Redesigning a minibinder for a bacterial VanZ-like protein

The target was a VanZ-like domain-containing protein from bacteria.

Target sequence: MCHNVLMNKIVLWFLTLSWASLTFYLTTIPNFHPSNDTFVSWLLSNGGHFFFFGVIAILIPVKKYYAISLTSLYGLAIEFIQRGIPGRSFGLSDWALDTLGAITFLFLLKKLQSKP

Starting binder sequence: EAKLYKFFLLLYALKSAQNAEAYQRDVDRGRKLSPATVKFAKNDIKEAEKLIKEAKEEKPKDKKLRKILKAIRKIAKKNRKAFKKALKDNEKLQ

Modelled complex:
């Protein structure tokens, strides 16, 4: 009974840390160009921020306002780290997308879980 | 043409400006730009020139759309200049 709830949280934390590590890796590659076309690269980068940080937020086994706060802080920390990485820069829009992704994914998850 | 599409072009132009700053920063620190980044910067110049032309030629009656186009044109001109400078300074690094 209580062991199943604790086990689920342990698994979710491992999944969260694994996904966050992948996110960290992808956001810290120097001179990263996911497409040869600058507009397509911009679209992929926006989608990547929204999707990857949205997933982090729903994996973290905490209350939604903590999940949003932790995900947003992680995104902000990554943006500061990017200031020291060649070809990368601090992007307020990227951080905004991280937070928006977190909020959106948790809102959608909440709606799906509330269906009878 | 939708205001939403023009707003996305404005956001793209603002992100492109951040790329120009990053490339100039790297060159100022003595870091040679990779061939992929040089190609990417040349593509950014072409996109900036395209935005300048399109923003100049389109003359909508909607006041908000005119403001967005004016901002796009201003930022795109700045971006074109910034990328050209970064590429010129990069060539000096050998």
């Amino acid at each position: 009974m209580c062991h199943n709830v604790l086990m689920n949280k342990i698994v979710l934390w491992f999944l969260t840390l694994s996904w966050a590590s992948l996110t960290f890796y992808l956001t810290t590659i120097p001179n990263f160009h996911p497409s040869n076309d600058t507009f397509v690269s911009w679209l992929l980068s926006n989608g990547g921020h929204f999707f990857f940080f949205g997933v982090i937020a729903i994996l973290i086994p905490v209350k939604k306002y903590y999940a949003i706060s932790l995900t947003s802080l992680y995104g902000l920390a990554i943006e500061f780290i990017q200031r020291g990485i060649p070809g990368r820069s601090f992007g307020l829009s990227d951080w905004a997308l991280d937070t928006l992704g977190a909020i959106t994914f948790l809102f959608l998850l909440k709606k799906l879980q509330s269906k009878p | 043409e939708a205001k939403l599409y023009k707003f996305f072009l404005l956001l793209y132009a603002l992100k492109s400006a951040q790329n120009a700053e990053a490339y100039q920063r790297d060159v100022d620190r003595g870091r040679k730009l990779s061939p992929a980044t040089v190609k990417f910067a040349k593509n950014d110049i072409k996109e900036a020139e395209k935005l300048i032309k399109e923003a100049k030629e389109e003359k909508p009656k909607d006041k908000k759309l005119r403001k967005i186009l004016k901002a796009i044109r201003k930022i795109a001109k700045k971006n074109r200049k910034a990328f050209k400078k970064a590429l010129k300074d990069n060539e000096k690094l050998q």

Every structure and every effect on binding described here came from computation rather than experiment.

Carrying Y12F, the binder was predicted to bind better than the starting design. The tyrosine, in the binder's first helix, had rested against the target's F39 and W42 and made a hydrogen bond to its T38. Phenylalanine gave up that bond and lay against all of these residues, which suggests that this largely aromatic patch valued a nonpolar ring more than a hydroxyl group. Y12F was carried forward.

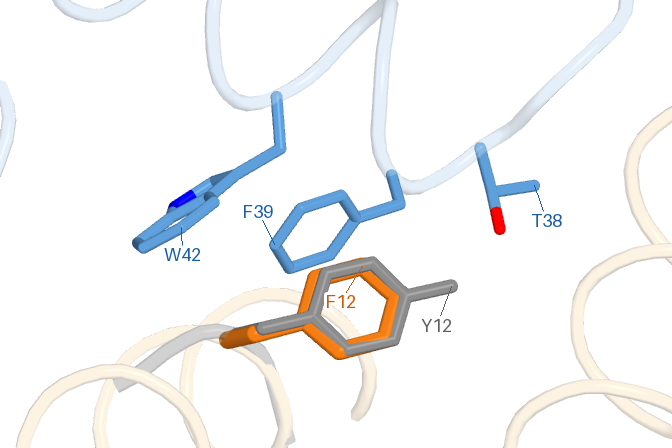
Y12F beside the target's T38, F39 and W42, with the old side chain in gray, the new one in orange and target residues in blue. Throughout, dashed lines are the polar contacts of just the one model drawn; a bond that most other predictions lack is treated as absent in the text.

L11M seemed to leave predicted affinity intact. At this neighboring position in the first helix, methionine leaned on the target's W42 just as leucine had. One hydrophobic side chain apparently stood in for another, and the replacement was not kept.

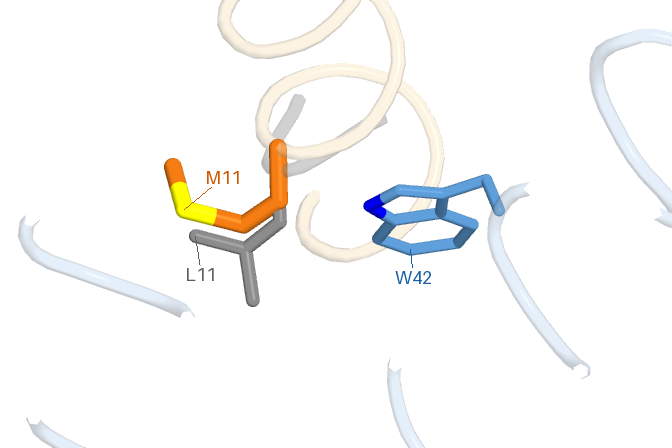
L11M beside the target's W42.

Next came R25Q, and predicted affinity for the target worsened. From the first helix, the arginine had formed hydrogen bonds with the backbone of the target's R83, I85 and R88, where a helix gives way to a loop. Glutamine only grazed this region, probably because it is shorter and lacks arginine's broad, charged array of hydrogen bond donors. The binder's R29 picked up a bond to the backbone of the target's R83, but other contacts dropped away, including the bond from the binder's T37 to the target's H33. Arginine stayed.

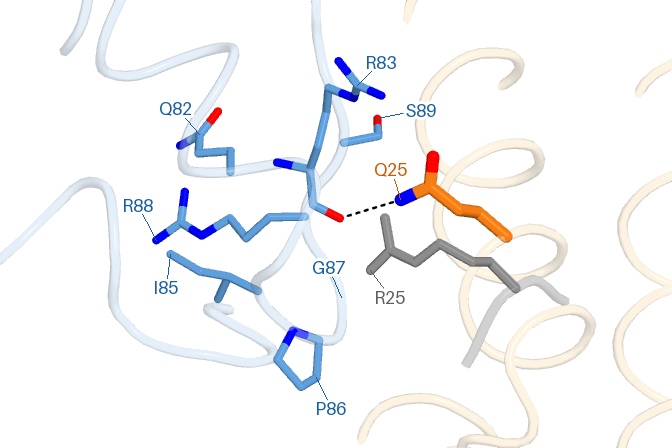
R25Q with the target's stretch from Q82 to S89.

For F8Y, modelled binding moved in neither direction. The phenylalanine, early in the first helix, had touched the target's W42. Tyrosine kept that contact, reached the target's L43 and made a hydrogen bond to its N46, while the binder's D44 gained one to the target's T38. The extra contacts brought no clear benefit, perhaps because exposed polar groups are already well served by water. F8Y was set aside.

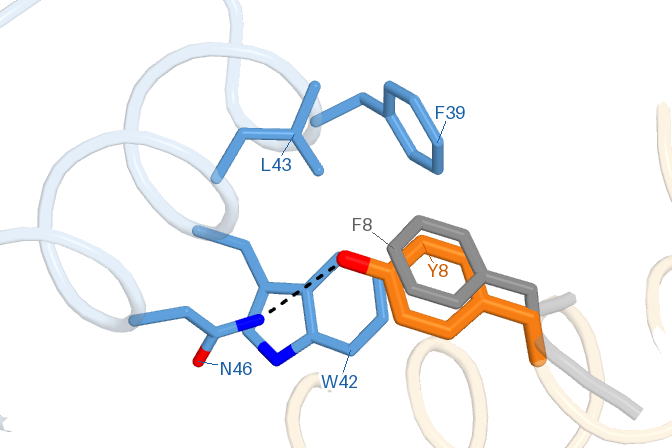
F8Y near the target's F39, W42, L43 and N46.

With the best design so far as the baseline, F40L sharply lowered predicted affinity. The phenylalanine, in the binder's second helix, had nestled among the target's H33, N36, T38 and S41. With leucine, the binder could not be placed reliably on the target, so there were no new contacts to interpret. A broad, flat ring may have spanned this site in a way that a smaller, branched side chain could not. Phenylalanine was retained.

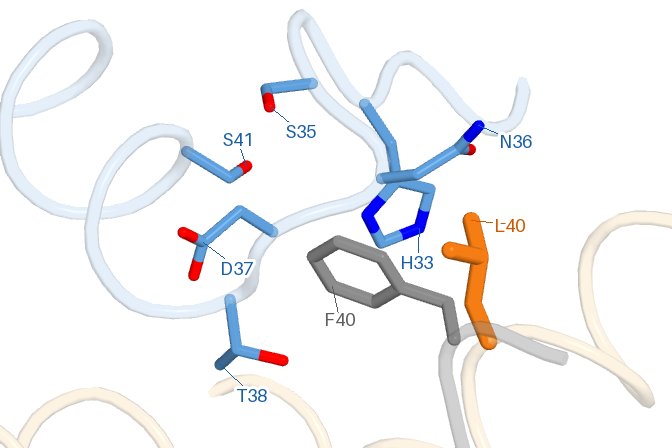
F40L among the target's H33, S35, N36, D37, T38 and S41.

With S34P, the binder was expected to bind better than the best design so far. This position lies in the loop between the binder's first and second helices, where serine had only brushed the target's N31. Proline settled against N31, and the binder's nearby T37 gained close contact with the target's H33. Proline restricts the backbone, so it may have steadied the loop as well as offering more surface. S34P joined Y12F.

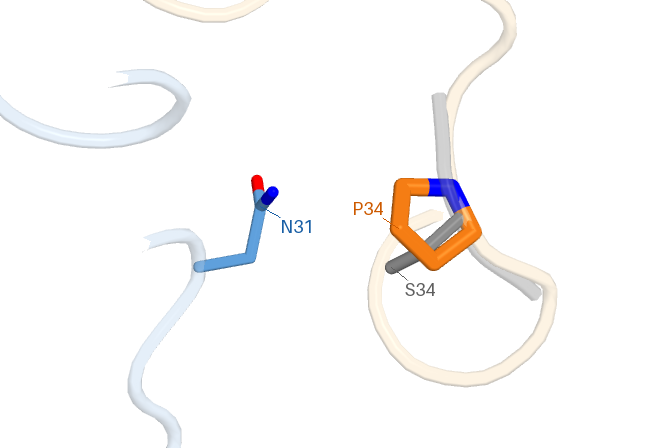
S34P beside the target's N31.

A22G appeared to diminish predicted affinity greatly. The alanine, in the first helix, had made only light contact with the target's loop at G87, R88 and S89, and glycine made none that lasted. The binder's R25 also lost its bond to the backbone of the target's I85, and its T37 drew back from the target's H33. Removing the methyl group may have both left a gap and loosened the helix, since glycine favors helices poorly. Alanine stayed.

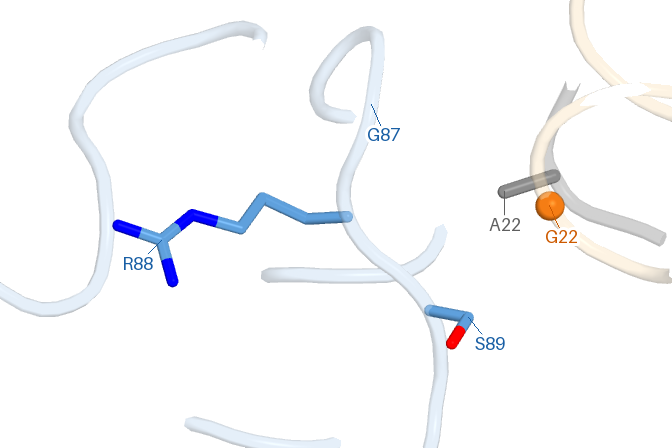
A22G facing the target's G87, R88 and S89.

A36M followed, and computed affinity fell. Near the start of the second helix, alanine had just skimmed the target's H33, whereas methionine pressed against it. The binder's Q18 gained hydrogen bonds to the target's S89 and D94, but the binder's L11, T37 and D44 lost their packing against the target's W42, H33 and T38, respectively. The larger side chain plausibly nudged the binder out of a better overall fit, and it was dropped.

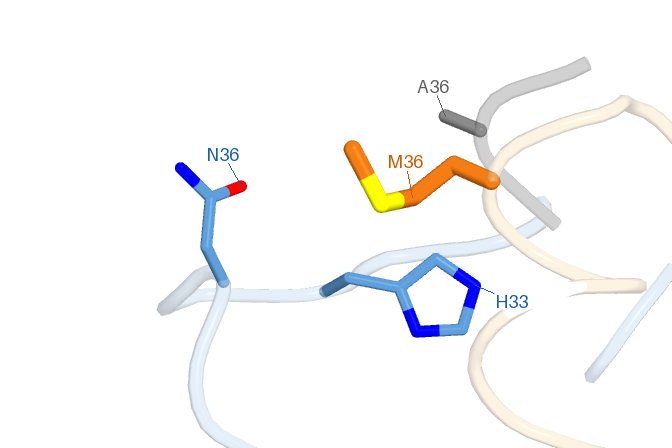
A36M near the target's H33 and N36.

For L11Q, the direction of predicted binding was upward. Glutamine lay against the target's W42, as leucine had, and the binder's F8, a helical turn away, gained packing against the target's W42 and L43. Since methionine had made no difference here, a polar tip may have suited this spot or let F8 settle closer, though the contacts at position 11 did not themselves explain the gain. L11Q was carried forward with Y12F + S34P.

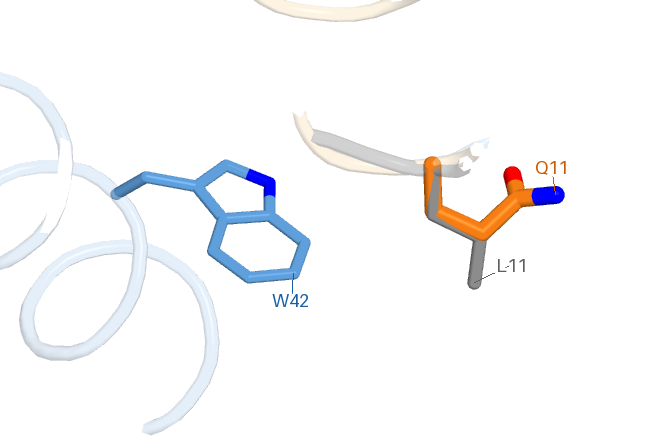
L11Q beside the target's W42.

Measured against the best design so far in the same modelling, R25H lowered predicted affinity. Histidine made only glancing contact with the target's R83, and arginine's bonds to the backbone of the target's R83, I85 and R88 disappeared. The binder's Q11 and K15 found new hydrogen bonds, while its F8, T37 and F40 each lost some packing. Like glutamine, histidine probably lacked the reach and charge to hold the loop's backbone, so arginine remained.

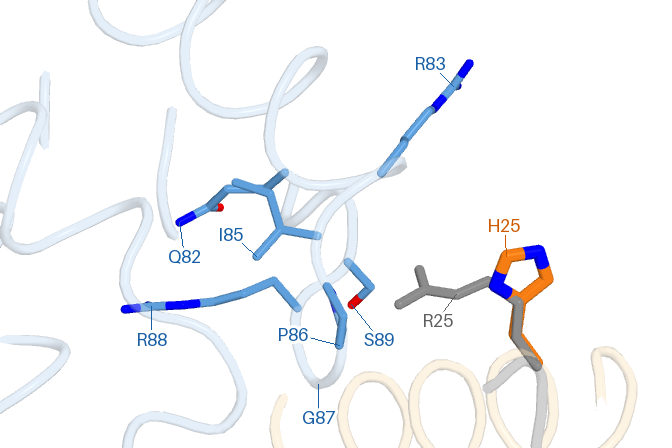
R25H with the target's stretch from Q82 to S89.

Carrying F40Y, the binder was essentially unchanged in predicted binding. Tyrosine stayed against the target's H33, T38 and S41, lost the contact with its N36 and added a hydrogen bond to S41. Together with the leucine result, this suggested that the aromatic ring was what mattered and that a hydroxyl was merely tolerated. The best design so far kept its phenylalanine.

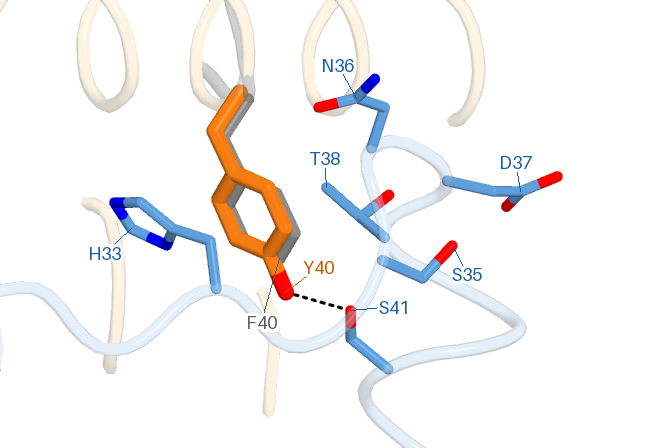
F40Y among the target's H33, S35, N36, D37, T38 and S41.

Q18R seemed to enhance modelled affinity. Glutamine, midway along the first helix, had only grazed the target's loop from S89 to L92. Arginine formed hydrogen bonds to the backbone of the target's S89 and F90 and to the S89 side chain, along with a salt bridge to its D94. The binder's K15 gave up its own salt bridge to D94. The exchange likely paid off because arginine could engage the acidic residue and the loop at once. Q18R was added to Y12F + S34P + L11Q.

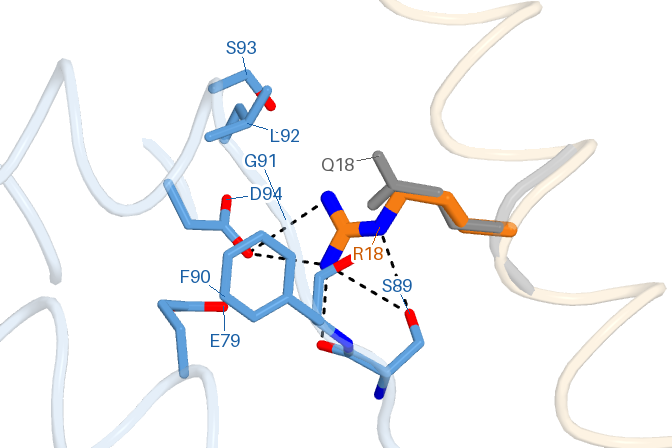
Q18R with the target's E79 and its stretch from S89 to D94.

Then came A22E, and predicted affinity worsened greatly. By now the alanine sat snugly against the target's G87. Glutamate instead met the target's R88 and S89 and formed hydrogen bonds with S89, but its neighbors suffered. The binder's R18 lost its bond to the backbone of the target's F90, its R25 lost the one to the target's R83, and its Y23 left the target's G87. A larger, charged side chain probably disturbed the close fit of the helix against this loop. Alanine was retained.

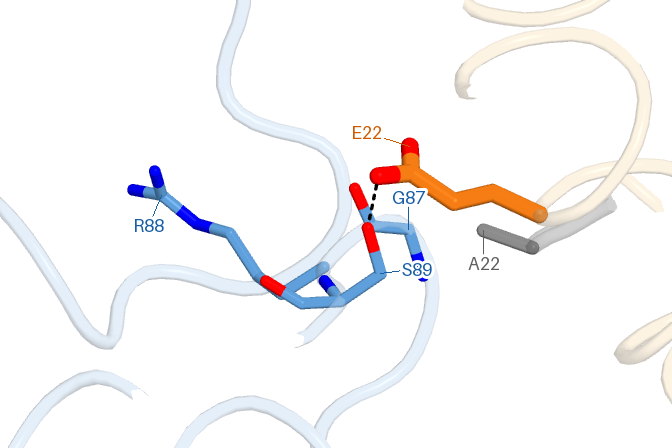
A22E facing the target's G87, R88 and S89.

For E54L, computed binding showed no real shift either way. Neither glutamate nor leucine at this position in the second helix kept any contact with the target, which probably explains why trading a charge for a hydrophobic group mattered so little. The replacement was not adopted.

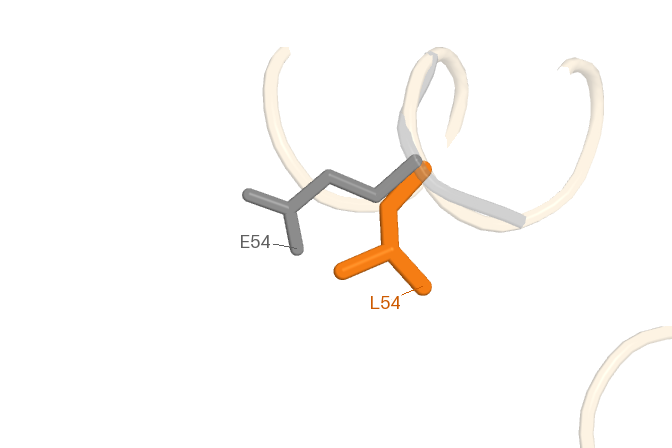
E54L, with no target residue close enough to be drawn.

Relative to the best design so far, A36S kept predicted affinity at baseline. Serine only skimmed the target's H33, as alanine had. Set beside methionine, this suggested that staying small mattered more here than polarity. Alanine was left in place.

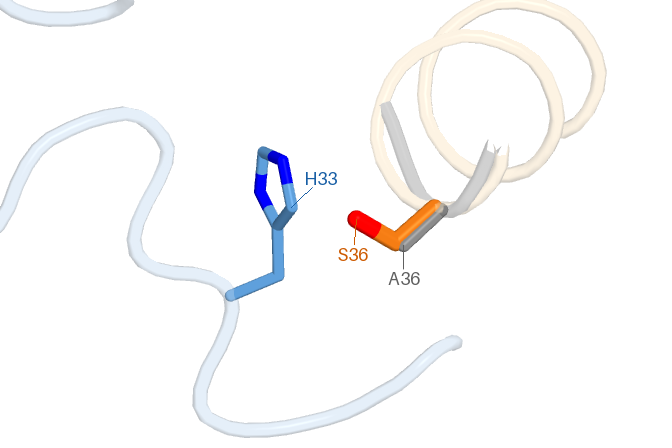
A36S beside the target's H33.

Bearing L4A, the binder was expected to bind about as well as the best design so far. Neither side chain, near the beginning of the first helix, had lasting contact with the target, so shortening it presumably took nothing from the interface. Leucine stayed.

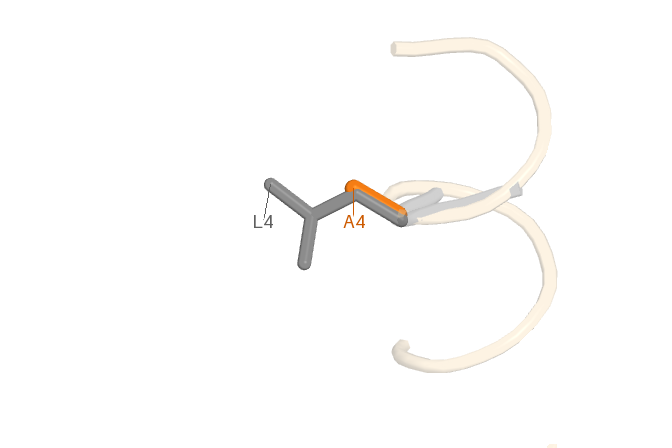
L4A, with no target residue near enough to be drawn.

The best design overall carried L11Q + Y12F + Q18R + S34P. It was predicted to bind far better than the starting design, and its interface was modelled with confidence.

Final binder sequence: EAKLYKFFLLQFALKSARNAEAYQRDVDRGRKLPPATVKFAKNDIKEAEKLIKEAKEEKPKDKKLRKILKAIRKIAKKNRKAFKKALKDNEKLQ

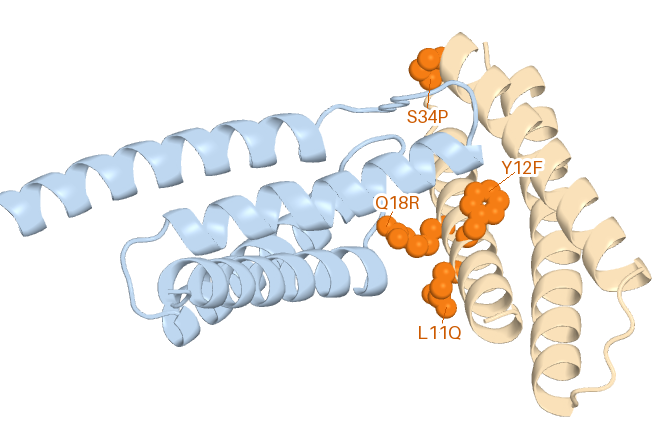
The whole final complex, with the target in pale blue, the binder in pale orange and the side chains that differ from the start as orange spheres.

Against this target, the predictions favored a binder that covered the patch around the target's W42 with F8, Q11, F12 and K15, with phenylalanine preferred to tyrosine at position 12 and glutamine to leucine at position 11. They favored long, positively charged hydrogen bond donors along the target's stretch from R83 to D94, supplied by the binder's R18 and R25, with a small alanine between them at position 22. The binder's Y23, D26 and R31 also met this loop, though they were never varied.

Around the target's N31 to S41, the predictions favored proline at binder position 34, a small residue at 36 and an aromatic ring at 40, with the binder's untested T37, N43 and D44 supplying hydrogen bonds. They argued against shorter substitutes for arginine at binder position 25, glycine or glutamate at 22, bulk at 36 and leucine at 40. Replacements away from the interface made little predicted difference, and new hydrogen bonds were a poor bargain when they came at the cost of the neighbors' contacts.